Substitutions in a minibinder against a bacterial immunity protein 35 domain

Our target was a bacterial protein containing an immunity protein 35 domain, and the sequence we used may cover only part of the whole protein. The binder had 94 residues.

Target sequence: MEYEVAKQRVHKFINDRFDSDDELIIEDEGIIETDFGWVFPYDSKKFLESGELIYASVGNAPIIFDNRDESIHITGTAHDVDYYINQHQEYYNPQS

Starting binder sequence: MKLKIGKPRTIEVKIKEIKTVKQLAEELKKKYPEVDFELLAYGLFAAKIHQKYGLNKVIFKNKKGKKVLIELEILEQSPKGRVKKIRFRVEEEQ

Co-folded model of the target and the binder:
Amino acid sequence: MEYEVAKQRVHKFINDRFDSDDELIIEDEGIIETDFGWVFPYDSKKFLESGELIYASVGNAPIIFDNRDESIHITGTAHDVDYYINQHQEYYNPQS
Amino acid sequence: MKLKIGKPRTIEVKIKEIKTVKQLAEELKKKYPEVDFELLAYGLFAAKIHQKYGLNKVIFKNKKGKKVLIELEILEQSPKGRVKKIRFRVEEEQ
């Protein structure tokens, strides 16, 4: 899948799941490319465009997009992103 | 030096779902009516930065262009590291 299509799918996924007054958008500067796909951090559009802290999201764990099977996975906020990347690589294998 | 140093505040935070600082501060204002909305928002933002980067001090410019420093202490965490209770102090440039 093309990167831009995957990004659009993740953008739709986070906005379908989040009950917020503000649109969520992907934080481009934090996107990580991996062997299996991409990791998409995100935050509220108002925060990312204005810098006003009241619009910042809390609990907004980065999203893993696995390009091998086009699956979307929510990470967590308890560990850094590398922990979740390694966990996904070790325990998630769409090919068997 | 023109920093106004506020007194420490202790608040309980319960972040079970994705919300904005605004939404959480509105909820906390009901529980802590004596604390200014802006101070609740600063505490929540510091908690976000701690959860994202592990930092206990947050420095930024507010919408008036003034330097703000938030000092954060985590008083309670879940076993998985989710923040449950914080103490924080705000220092503002005058």
């Amino acid at each position: 899948m093309e990167y831009e299509v995957a990004k659009q799918r993740v953008h739709k996924f986070i906005n379908d799941r989040f009950d917020s007054d503000d649109e969520l958008i992907i934080e481009d500067e934090g996107i990580i490319e991996t062997d299996f796909g991409w990791v998409f951090p995100y935050d509220s559009k108002k925060f990312l465009e204005s810098g006003e802290l009241i619009y910042a999201s809390v609990g907004n764990a980065p999203i893993i997009f696995d390009n091998r099977d086009e699956s979307i996975h929510i990470t967590g906020t308890a560990h850094d992103v590398d922990y979740y990347i390694n966990q996904h690589q070790e325990y998630y294998n769409p090919q068997s | 030096m023109k920093l106004k140093i506020g007194k420490p505040r202790t608040i309980e935070v319960k972040i079970k779902e994705i919300k904005t600082v605004k939404q959480l501060a509105e909820e906390l204002k009901k529980k802590y009516p004596e604390v200014d909305f802006e101070l609740l928002a600063y505490g929540l933002f510091a908690a976000k930065i701690h959860q994202k980067y592990g930092l206990n001090k947050v420095i930024f410019k507010n919408k008036k262009g003034k330097k703000v420093l938030i000092e954060l202490e985590i008083l309670e965490q879940s076993p998985k590291g989710r923040v449950k209770k914080i103490r924080f102090r705000v220092e503002e440039e005058q």

The site on the target took in a helical patch with F47, L53, I54 and Y55, the adjoining loop from A56 to N60, and strand residues including Y42 and D43. It also included an acid-rich loop running from F18 to D22, and another loop bearing T77. Nobody measured binding here: every structure and every effect came from a model's predictions. Each mutant was compared with the best design up to that point, which we will call the working design.

1. The L24R mutant was predicted to underperform the starting design. In the binder's first helix, L24 had rested against target V58, whereas arginine found no lasting partner. A charged tip was probably a poor match for that hydrophobic side chain, and we kept leucine.

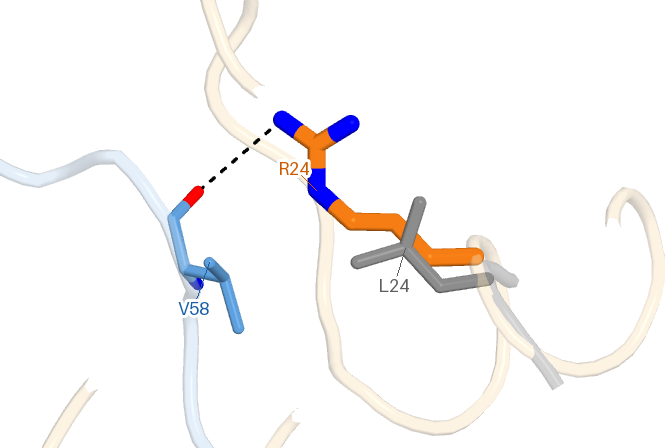
Binder L24R beside target V58, with the old side chain in gray, the new one in orange and the target in blue, as in all the close-ups. Here and below, any dashes link polar atoms that lie close in one sampled model; the description keeps to bonds found in a majority of the models.

2. Predicted binding improved after Q51M. The glutamine, in the binder's second helix, had only grazed target T77, while methionine settled against it. A flexible, nonpolar side chain plausibly made better use of the threonine's methyl group. This mutant became the working design.

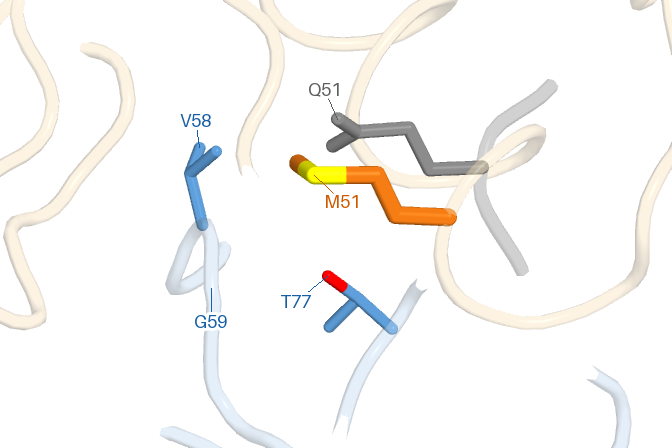
Binder Q51M with target V58, G59 and T77.

3. With F45N and G81Y together, predicted binding suffered badly, and the model could no longer place the binder reliably. Binder F45, in the second helix, had lain against target F47, L53 and A56, and the backbone of binder loop residue G81 had hydrogen-bonded to target T77. Either a polar group in the hydrophobic patch or a bulky ring in place of glycine could have been responsible. Both were dropped.

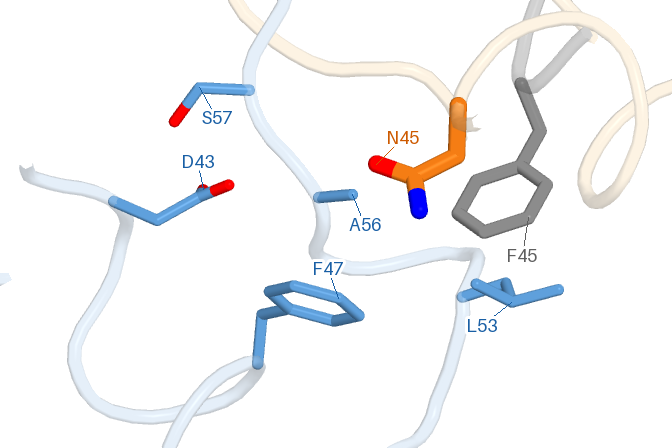
Binder F45N with target D43, F47, L53, A56 and S57.

4. Relative to the working design, T20Y with K80E seemed in the model to strongly disfavor complex formation. At binder loop position 20, tyrosine still touched target Y55, as threonine had. Binder K80, in another loop, had brushed target G76, T77, A78 and Y84, but glutamate held on to none of them. Binder Q23 also lost its contact with target D21. This pair alone could not tell us which substitution did the harm, and we kept neither.

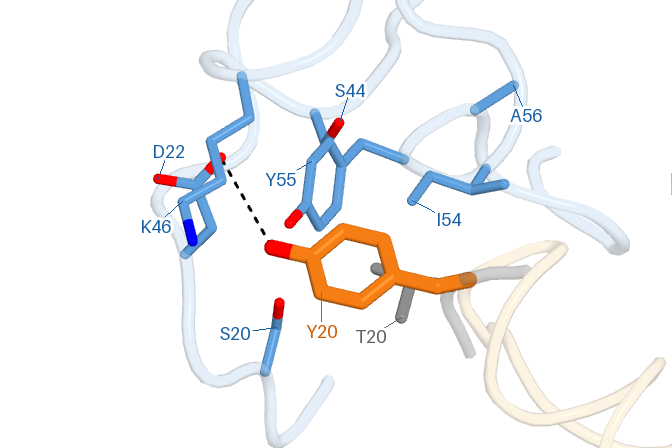
Binder T20Y with target S20, D22, I54, Y55 and A56.

5. When F45W and K80E were modeled together, the complex was destabilized. The binder's tryptophan kept target L53 and A56 but lost F47, and its E80 only skimmed target G76 and Y84. Binder V21 and K48 also slipped away from target L53 and S57, respectively. The larger ring may have fitted the patch less well, though the charge reversal could have contributed. The working design stood.

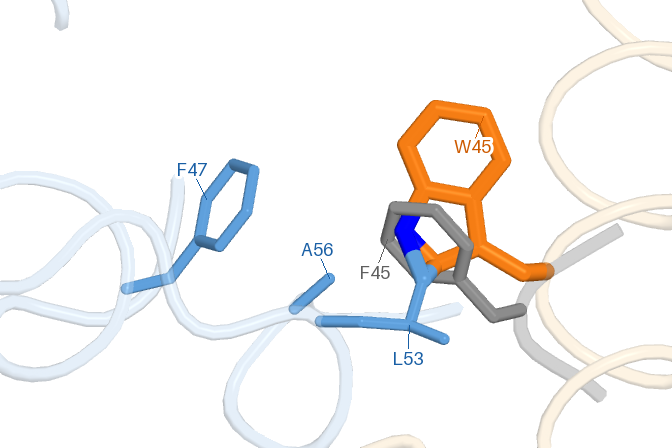
Binder F45W with target F47, L53 and A56.

6. The mutant carrying V21M and F45L was predicted to fall far short of the working design, with no dependable binding arrangement. Binder V21, in the first helix, had nestled among target L53, I54 and A56 and made a backbone hydrogen bond to A56, while binder F45 covered an overlapping surface. Both replacements were hydrophobic, which suggested that shape mattered here as well. We could not separate their effects and discarded both.

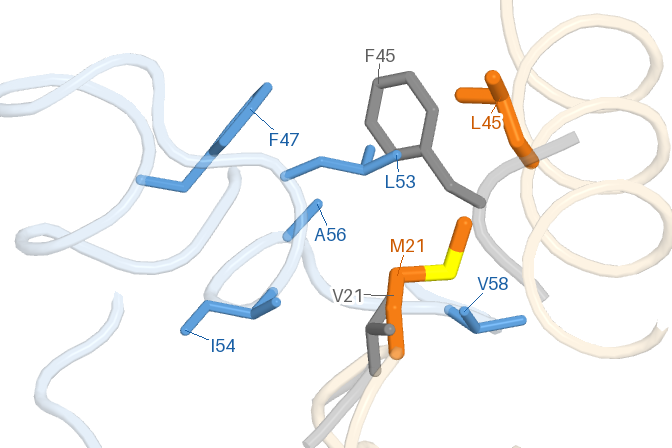
Binder V21M and F45L with target F47, L53, I54, A56 and V58.

7. Predicted binding remained comparable after F60N. The phenylalanine, on the binder's third strand, had touched target L53, and asparagine made no persistent contact. That contact was apparently dispensable, perhaps because binder V21, Y42 and F45 also covered the same leucine. With nothing gained, we retained F60.

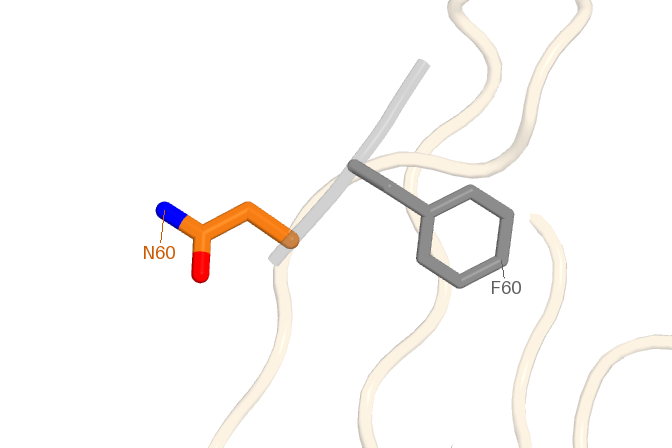
Binder F60N, with the old binder laid onto the new pose and no target residue near enough to draw.

8. As for K48L, predicted binding suffered severely, and no trustworthy complex emerged. From the binder's second helix, K48 had formed a salt bridge with target D43, hydrogen-bonded to target N60 and the S57 backbone, and lain along target A56, S57 and V58. Leucine could offer a nonpolar surface but no charge or side-chain hydrogen bonds, which likely explained the loss. Lysine stayed.

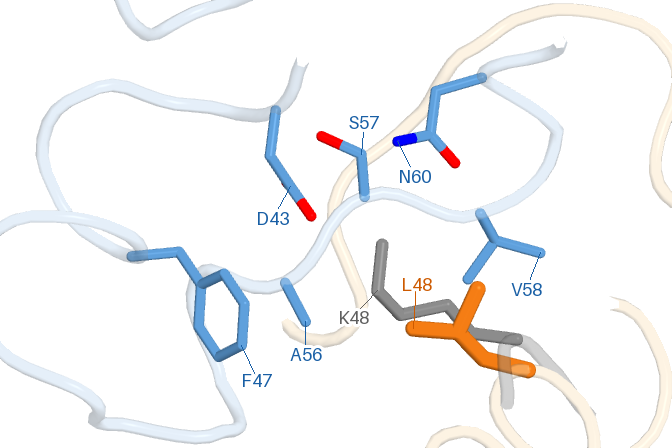
Binder K48L with target D43, A56, S57, V58 and N60.

9. Compared with the working design, I18V with Q23F appeared to favor the modeled complex. In the binder's loop, V18 kept target F18, Y42 and N60, exchanged target G59 for L24, and gained a backbone hydrogen bond to target S20. In the first helix, binder F23 lay against target D21 without the hydrogen bond that glutamine had made. Nearby, binder K19 gained a salt bridge and a hydrogen bond with target D19, and the backbone of binder T20 bonded to target D21. Closer engagement of the acidic loop may have been the benefit, though neither substitution could yet be credited. We carried both forward.

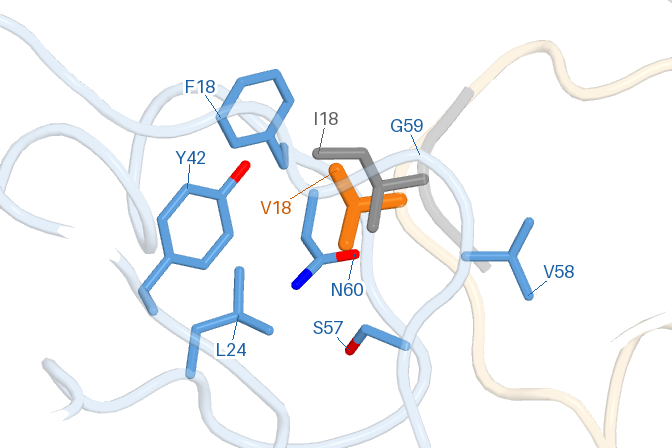
Binder I18V with target F18, L24, Y42, G59 and N60.

10. When K22F was modeled, the complex was essentially unaffected. Both side chains at this position in the binder's first helix leaned on target I54, and the backbone hydrogen bond to that residue persisted. The interaction seemed not to need lysine in particular. We left K22 in place.

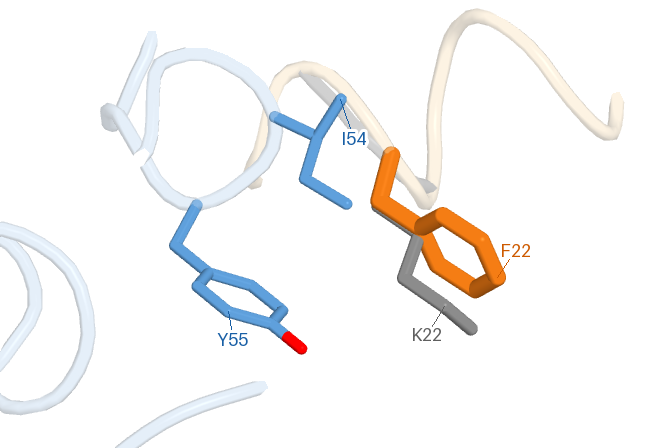
Binder K22F with target I54 and Y55.

11. The V18I mutant, which restored the original residue, was predicted to outperform the working design. Binder I18 regained target G59 in place of L24 and kept the backbone bond to target S20. Binder K48 and M51 picked up contacts with target V58 and T77, although binder K52 and G81 lost some around target T77 to D80. Isoleucine's extra carbon probably filled the space better. This became the working design, and since it differed from mutant 2 only by Q23F, it pointed to that substitution as the useful half of the earlier pair.

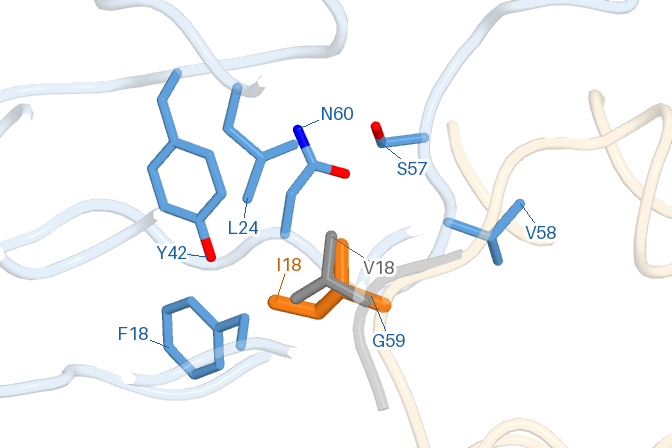
Binder V18I with target F18, L24, Y42, G59 and N60.

12. Computed binding was much the same after K80I. Binder K80 had made only glancing contact with target T77 and A78, while I80 hydrogen-bonded to T77 through its backbone. That bond brought no evident benefit, and the positive charge seemed unnecessary here. We did not adopt the substitution.

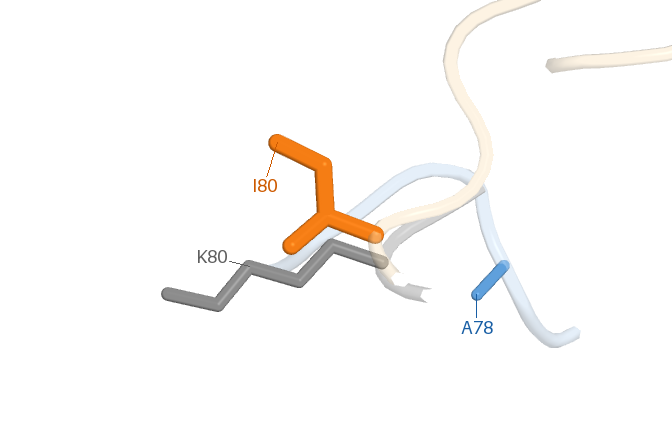
Binder K80I with target A78.

13. With T20Y on its own, predicted binding suffered greatly, and the model found no convincing placement. Binder T20 had been hydrogen-bonding to target D21 through both backbone and side chain, while touching target D21 and Y55. Tyrosine was probably too bulky for that space, and might by itself have accounted for mutant 4, although the background differed. Threonine stayed.

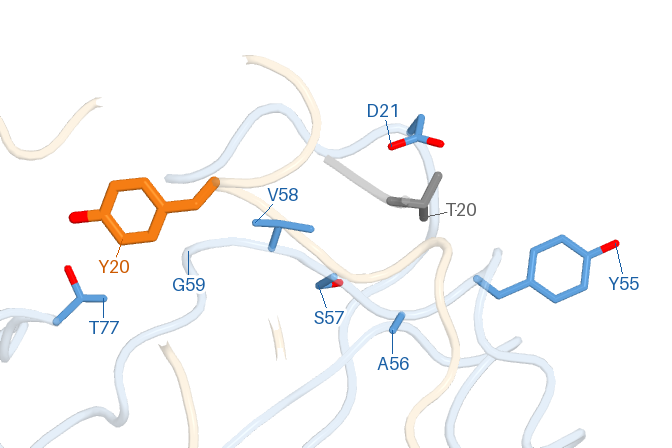
Binder T20Y, laid onto the earlier design's pose, with target D21, Y55, A56, S57 and V58.

14. Against the working design, L24V seemed to disfavor the predicted complex strongly. The binder's valine no longer held the contact with target V58. Binder V21 also lost target L53, binder K48 lost target V58, and the salt bridge from binder K52 to target E27 disappeared; new contacts near target T77 and A78 did not compensate. Taken with L24R, this suggested a need for both hydrophobic character and enough reach. We kept leucine.

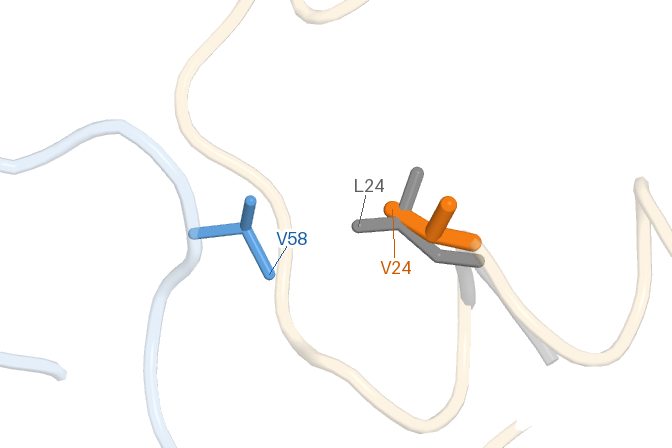
Binder L24V with target V58.

15. When K22E was modeled, the complex was about as stable as before. The binder's glutamate preserved both the backbone hydrogen bond and the contact with target I54. With a positive, a negative and an aromatic side chain all tolerated, the backbone probably did the important work at this position. The working design was unchanged.

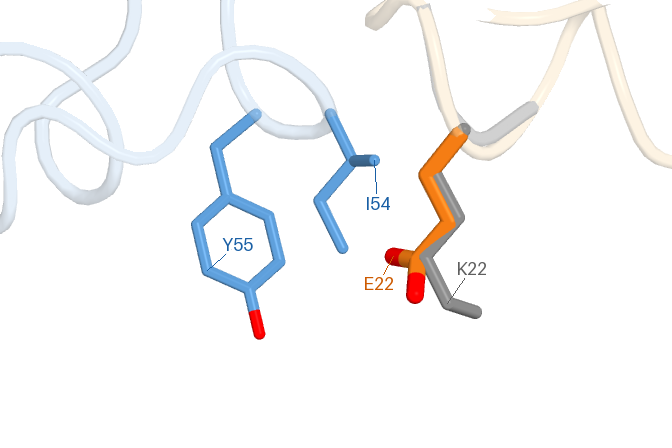
Binder K22E with target I54 and Y55.

16. The R82N mutant's predicted binding paralleled that of the working design. In the binder's loop, arginine had scarcely reached target T77, whereas asparagine hydrogen-bonded to it through side chain and backbone. Binder I18 meanwhile traded target Y42 for L24. The added bonds may have been too exposed to water to count for much, and we did not keep the substitution.

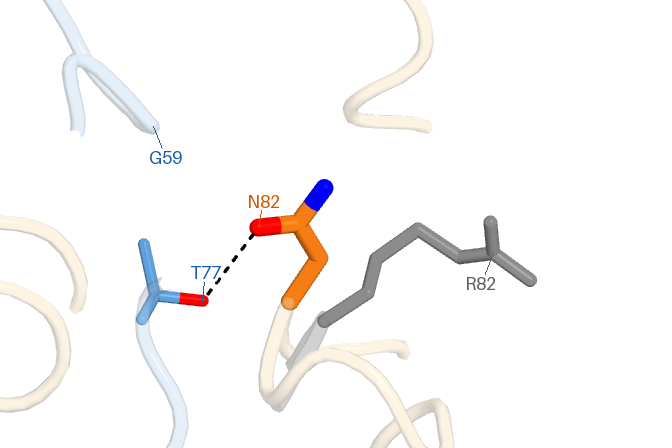
Binder R82N with target G59 and T77.

17. Predicted binding deteriorated sharply after K19Y. Tyrosine in this binder loop kept the backbone hydrogen bond to target V58 and lay against target D19, but lysine's salt bridge and hydrogen bond to D19 were gone. The backbone bonds from binder I18 and T20 to target S20 and D21 went too. The lysine had plausibly been securing this whole stretch to the acidic loop, and it stayed.

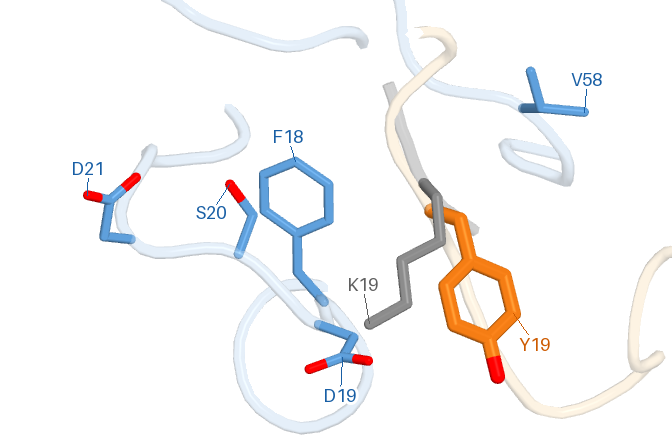
Binder K19Y with target F18, D19, S20, D21 and V58.

18. In the case of V21I, computed binding suffered. Binder I21 kept its backbone bonds and contacts with target I54 and A56 but lost target L53. Binder F45 also came away from target F47 and A56, and binder K48 from target V58. One extra carbon seemed enough to disturb a tight fit, so we retained valine.

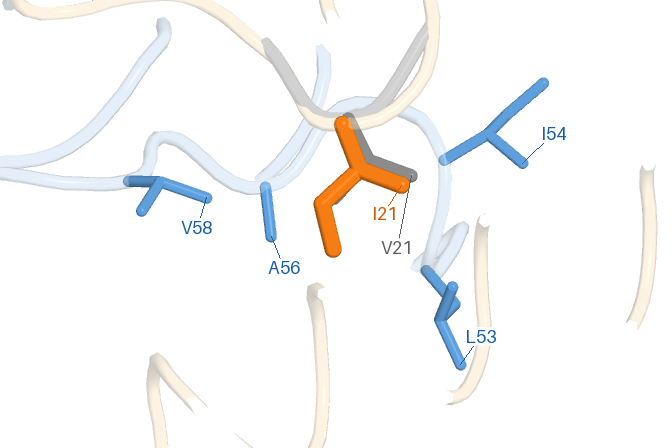
Binder V21I with target L53, I54, A56 and V58.

19. Relative to the working design, K19A appeared to weigh heavily against complex formation in the model. The binder's alanine kept the backbone bond to target V58 but lost the interactions with target D19, and binder I18 again lost its bond to target S20. Since a small replacement fared poorly just as a large one had, the missing charged amine was a likelier cause than crowding. We kept lysine.

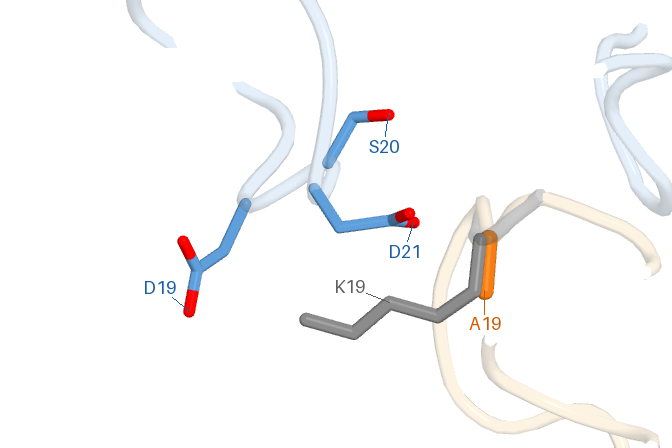
Binder K19A with target D19, S20 and D21.

The best design overall was mutant 11, which differed from the start by Q23F and Q51M. It was predicted to bind far better than the starting design, and the model was confident of its interface.

Final binder sequence: MKLKIGKPRTIEVKIKEIKTVKFLAEELKKKYPEVDFELLAYGLFAAKIHMKYGLNKVIFKNKKGKKVLIELEILEQSPKGRVKKIRFRVEEEQ

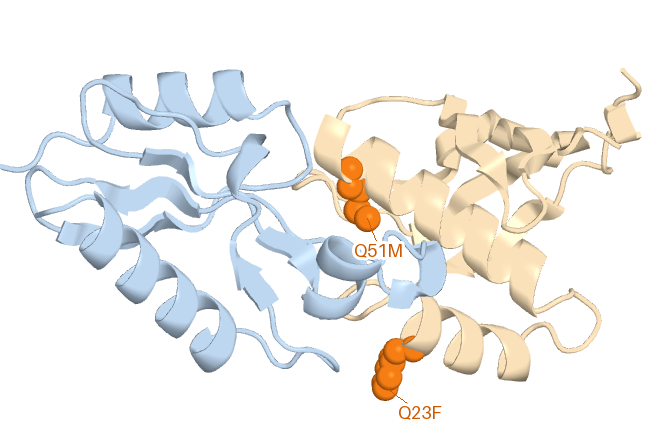
The whole final complex, with the target in pale blue, the binder in pale orange and the side chains that differ from the start as orange spheres.

So what did this target want? The predictions favored a closely fitted hydrophobic center: binder valine at 21 against target L53, I54 and A56, leucine at 24 reaching target V58, and isoleucine at 18 against target F18 and Y42. Phenylalanine at binder position 45 probably belonged with them, though it was only ever changed alongside another residue. Around that center, they favored binder lysines at 19 and 48, paired with target D19 and D43, and a compact threonine at 20 bonded to target D21. Binder methionine at 51, against target T77, and phenylalanine at 23, against target D21, were each preferred to glutamine.

Binder positions 22, 60, 80 and 82 tolerated the single substitutions tried, and extra hydrogen bonds to target T77 brought no predicted gain. What the predictions argued against was removing either anchoring lysine, putting a bulky ring at binder position 20, enlarging the valine at 21, or making the side chain at 24 shorter or charged.